Mutating a nanobody against a Deinococcus XRE family regulator

The target was an XRE family DNA-binding transcriptional regulator from Deinococcus reticulitermitis, possibly just one domain of it. The site ran from a helical face with a hydrophobic patch across neighbouring strands and loops carrying several charged side chains.

Target sequence: MGHTAMNLDMLLRLSGLSQARLAQRTGLRPGTVSALASGKARGIQFDTLTRILDGLWDELGKPFGVENLLHYESERHETLPDGRVIATDQYGLRYYLEEDGLYRPVPRRRL

Starting nanobody: QVQLQESGGGLVQPGGSLRLSCAASGTYSLEFRAGWYRQAPGKERELVASIAFNGRTKYAESVEGRFTISRDNVKNTLYLQMNSLKPEDTAMYYCRDDFFDSWGQGTQVTVSS

The structures and effects on binding here are a prediction model's informed guesses, and none was measured. Numbering is sequential along each chain rather than by an antibody scheme. All mutations were in the binder, and each variant was compared with its parent sequence, the best design up to that point.

1. F53Y and Y59L changed CDR2, where F53 lay against target N7, M10 and H71, and Y59 against target D82 and R84. In this variant, the predicted interaction was preserved, and the parent sequence stayed. Y53 added hydrogen bonds to target H71 and the E67 backbone, but binder positions 57 and 59 lost theirs to the target D82 backbone. Gains and losses may have cancelled.

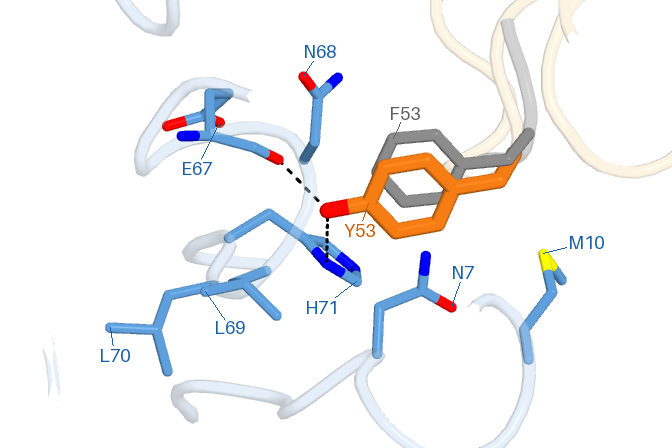
F53Y near target N7, M10, E67 and H71, with the old side chain gray, the new one orange and target residues blue. Each close-up shows one of several predicted models, with close polar atoms joined by dashes; the description keeps to bonds found in a majority of the models.

2. R56F replaced a CDR2 arginine that touched target L97 and hydrogen-bonded to the Y72 backbone. F99K replaced a CDR3 ring resting on target L14, S15 and F64. Together they yielded a far looser predicted binder, with no reliable docking position. Phenylalanine cannot make arginine's hydrogen bonds, and lysine probably suited the hydrophobic patch poorly.

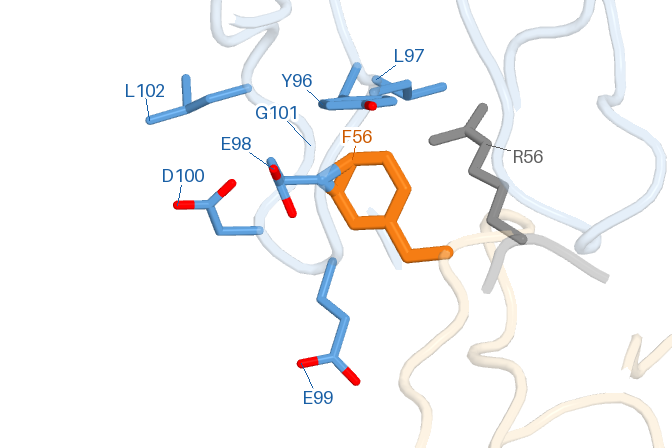
R56F beside target L97, E98 and E99.

3. F32H altered the CDR1 ring contacting target L11, L14, F64 and N68, while F100D altered a CDR3 residue that only grazed L14. This variant's computed affinity was much lower than the parent's, and its placement was uncertain. Both mutations added polarity near the target's leucines, though F32 had more contact to lose.

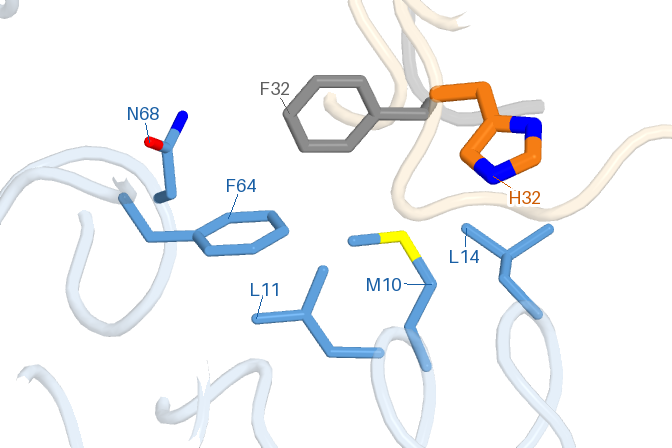
F32H, overlaid on the parent's pose, with target L11, L14, F64 and N68.

4. F32I changed the same ring, and R33K changed its neighbour, which formed a salt bridge with target E99. Predicted affinity turned out far lower, with no convincing complex. Hydrophobicity and charge were both conserved, so the ring's shape or arginine's reach may have mattered.

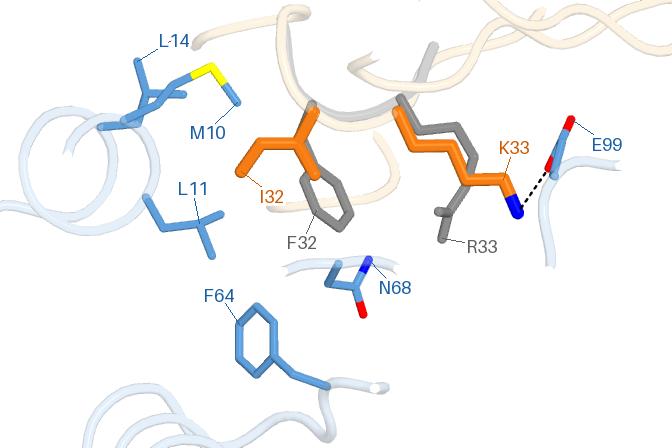
F32I and R33K near target L11, L14, F64 and E99.

5. F32M again replaced the ring on the leucine patch, joined by I51V at a CDR2 position that scarcely met target E99. With these, the binder was expected to bind less avidly. V51 remained peripheral, while M32 kept target L11 and L14 but lost F64 and N68. A flexible chain apparently covered less of the patch than a ring.

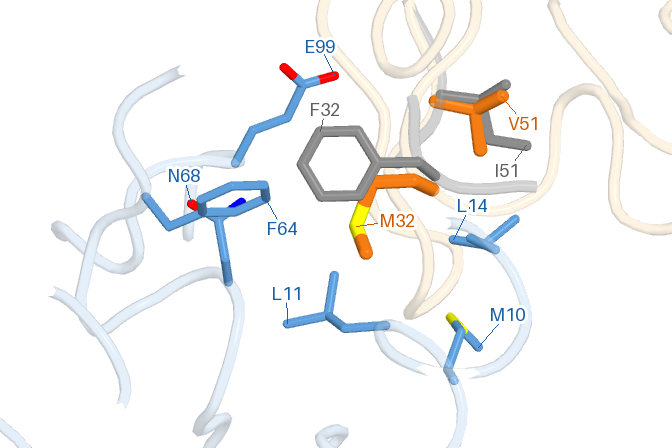
F32M and I51V with target L11, L14, F64, N68 and E99.

6. Consider A52G, which removed a CDR2 methyl group lying against target E99, together with F53Y at the ring beside target M10 and H71. The pair improved predicted binding and became the parent sequence. G52 hardly touched E99, Y53 reached target N68 and the E67 backbone, and binder R56 gained a hydrogen bond to the target E98 backbone. Glycine may have let the loop settle around the tyrosine, but neither mutation was tested alone.

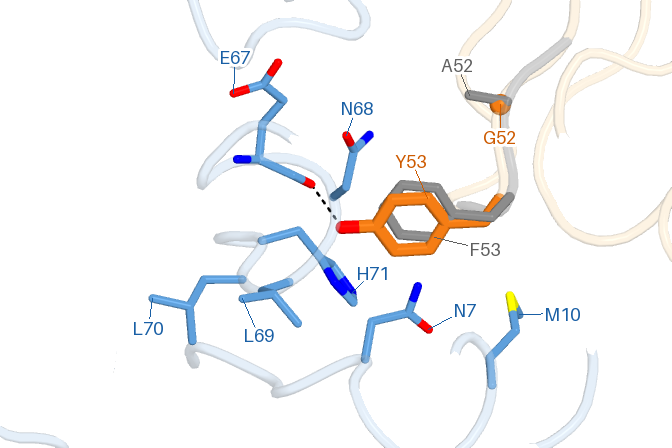
F53Y and A52G near target N7, M10, E67, N68 and H71.

7. F99N replaced the ring on target L14 and F64, and D101S removed a CDR3 salt bridge to target K62. In this variant, the modelled interaction was greatly weakened, and no dependable pose emerged. A small polar amide was probably a poor cover for the hydrophobic patch, although the serine's share could not be separated.

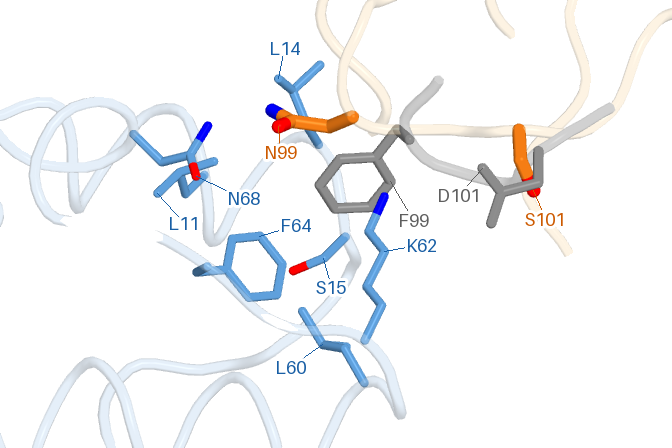
F99N and D101S by target L14, S15, K62 and F64.

8. F99I changed that ring again, and F100Y added a hydroxyl to its neighbour at the fringe of target L14. They yielded a looser predicted binder. Y100 hydrogen-bonded to the L14 backbone, but I99 retained only L14, losing target S15, F64 and the backbone hydrogen bond to K62. Binder R56 also let go of target E98. Branched isoleucine seemingly could not span what the ring had.

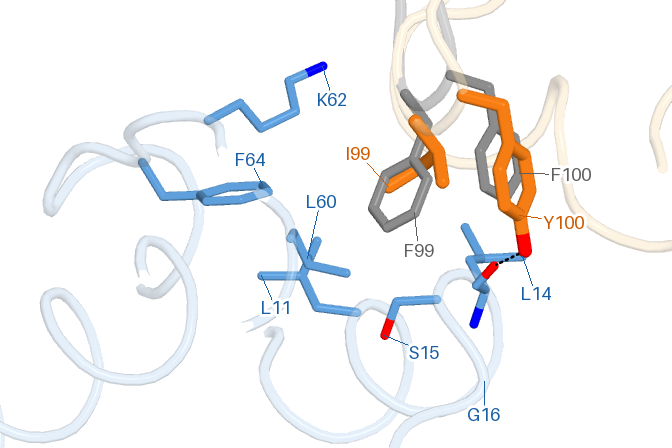
F99I and F100Y with target L14, S15, K62 and F64.

9. F32I and R33Y changed the CDR1 pair, which in this parent touched target L11 and N68 through F32, and E99 through R33. Computed affinity was much lower, and the binder could not be placed with confidence. Tyrosine could not supply the salt bridge, and isoleucine probably fitted the patch less well.

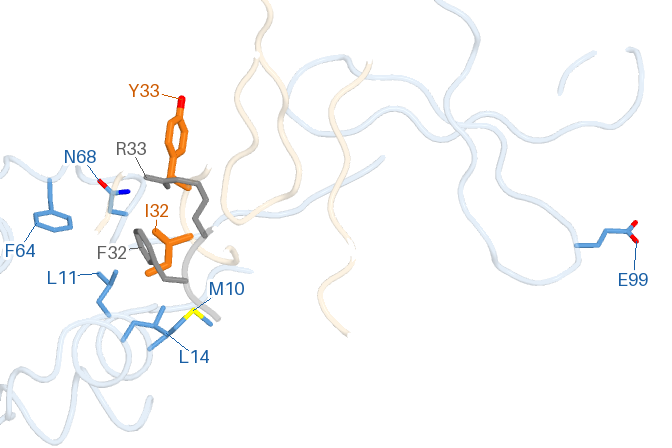
F32I and R33Y near target L11, N68 and E99.

10. R33D reversed the charge facing target E99, while D101F replaced the partner of target K62. Predicted affinity came out far lower, without a trustworthy pose. Both salt bridges became impossible, and aspartate would likely have repelled E99.

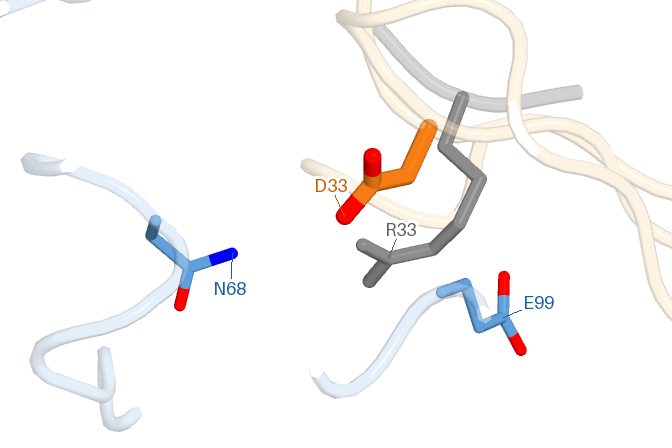
R33D with target N68 and E99.

11. R33H replaced the arginine paired with target E99, and S50K put a lysine at a CDR2 position then only brushing E99. With these, the binder was expected to bind far less avidly, and its docking was unresolved. Histidine is shorter and mostly neutral, and a nearby lysine apparently could not stand in for arginine.

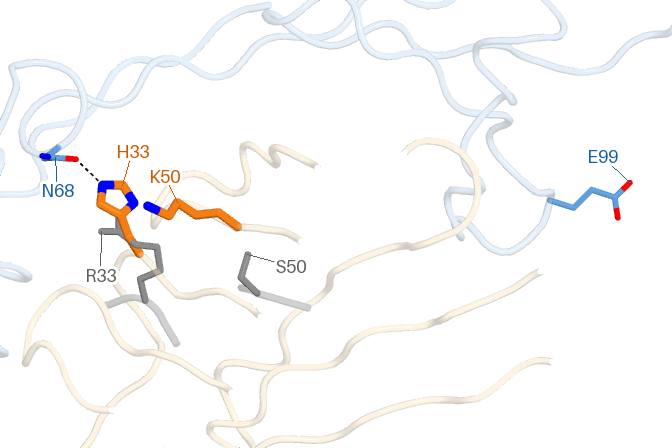
R33H and S50K beside target N68 and E99.

12. Consider S50H, at the edge of target E99, with R56L, at the arginine bonded to the target Y72 and E98 backbones. These sharply worsened predicted binding. H50 made no lasting contact, L56 merely skimmed target Y91, and binder T57 lost hydrogen bonds to target D82 and G83. The pose seemed to shift, perhaps because leucine could not anchor CDR2 to the target backbone.

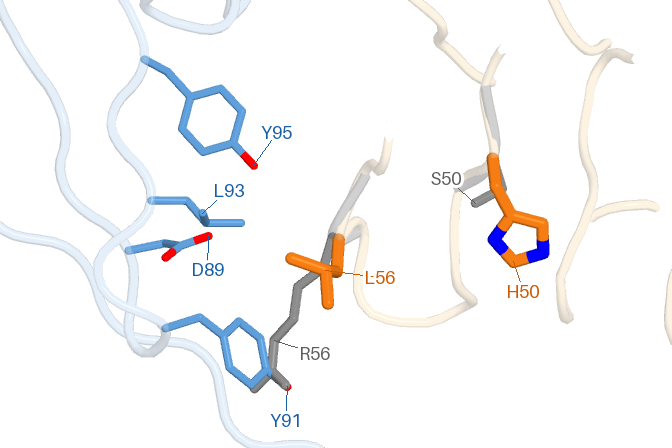
R56L and S50H, with the old binder overlaid on the new pose, near target D89, Y91, L93 and Y95.

13. Y59R replaced the tyrosine against target D82 and R84, and F99L the ring against target L14 and F64. In this variant, the predicted interaction was severely weakened, leaving no credible pose. Arginine might have repelled R84, and leucine lacked the ring's broad face.

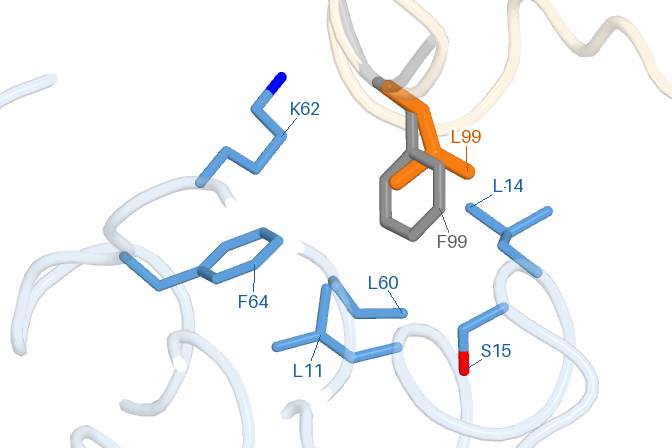
F99L, overlaid on the parent's pose, with target L14, S15 and F64.

14. T57D changed the CDR2 threonine hydrogen-bonded to the backbone of target D82, G83 and R84, and Y59P changed the tyrosine alongside. They yielded a much looser predicted binder. D57 gained a salt bridge to R84 and a backbone bond to target E99, and P59 still touched R84, but both positions lost their original hydrogen bonds. Proline probably distorted the strand, and the new charge pair did not compensate.

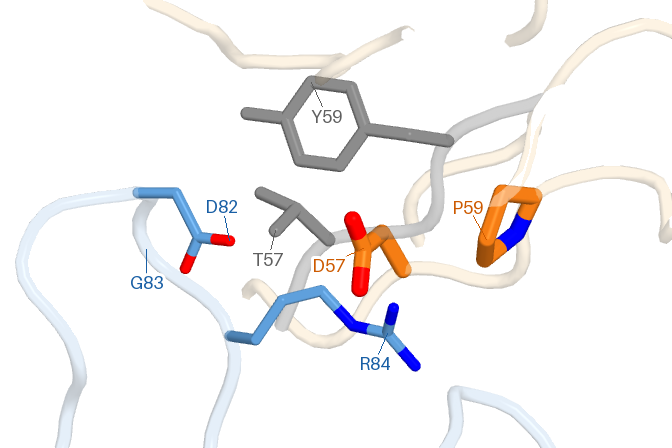
T57D and Y59P against target D82, G83 and R84.

15. S29V changed a CDR1 residue just reaching target L14, and D98E a CDR3 residue whose backbone bonded to target K62. Computed affinity was about the same, so the parent sequence stayed. V29 remained marginal and binder E98 kept the backbone bond, presumably because it did not depend on side-chain length.

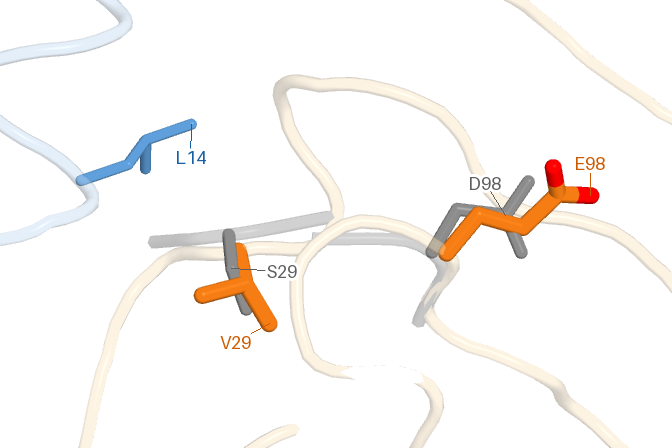
D98E and S29V, with target L14.

16. N54T changed a CDR2 residue resting on target H71, and D101G removed the side chain paired with target K62. Predicted affinity turned out higher, and both mutations were carried forward. T54 still touched H71, G101 had no stable contact, and binder F32 regained target L14, while binder R56 lost its bond to target E98. These contacts did not clearly explain the gain, but the K62 salt bridge was evidently dispensable here.

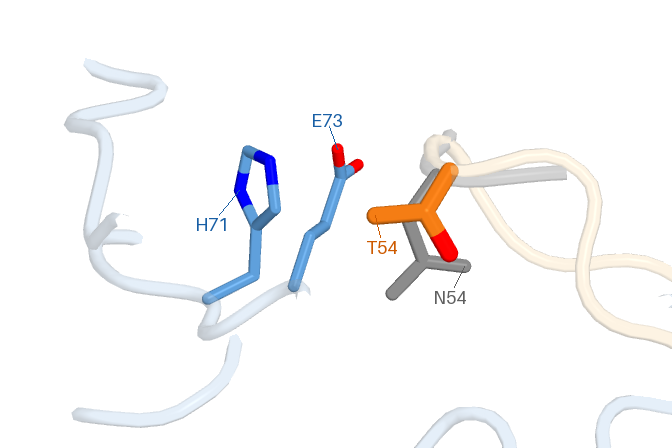
N54T next to target H71 and E73.

17. R33E reversed the charge paired with target E99. Y53L replaced the tyrosine lying on target N7, M10, N68 and H71 and bonded to the E67 and L70 backbones. With these, the binder was expected to bind far less avidly. E33 left E99 and only grazed N68, while L53 kept just N7 and H71. Charge repulsion and the missing ring and hydroxyl plausibly both contributed.

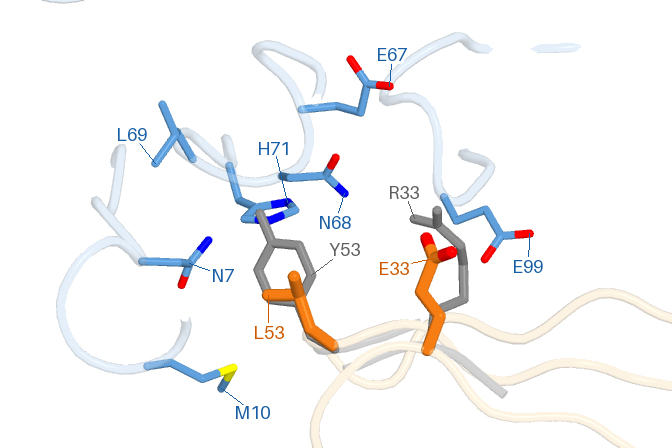
Y53L and R33E near target N7, M10, E67, H71 and E99.

The best design was variant 16, carrying A52G, F53Y, N54T and D101G. It was predicted to bind far better than the starting nanobody, with moderate confidence in the modelled interface.

Final sequence: QVQLQESGGGLVQPGGSLRLSCAASGTYSLEFRAGWYRQAPGKERELVASIGYTGRTKYAESVEGRFTISRDNVKNTLYLQMNSLKPEDTAMYYCRDDFFGSWGQGTQVTVSS

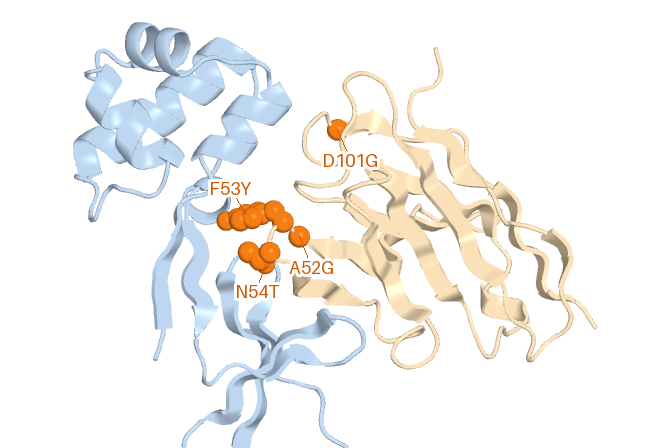
The final complex, with the target pale blue, the binder pale orange and side chains that differ from the start as orange spheres.

Mutations came in pairs, so preferences at single positions remain inferences. The predictions favored phenylalanine at binder positions 32 and 99, covering the target patch around L11, L14 and F64, and arginine at 33, facing target E99. In CDR2 they favored Y53 against target M10 and H71, with R56, T57 and Y59 hydrogen-bonding to the target backbone at Y72 and from D82 to R84. Salt bridges from binder E31, K58 and E64 to target R13, E98 and R84, respectively, were also present but untested.

Binder positions 29 and 98 tolerated modest changes, and the favored design had glycine at 52 and 101 and threonine at 54. The predictions argued against aliphatic or polar replacements for F32 and F99, any tested substitute for R33, bulky residues at 50, and trading CDR2's hydrogen bonds for hydrophobic contact or a new charge pair.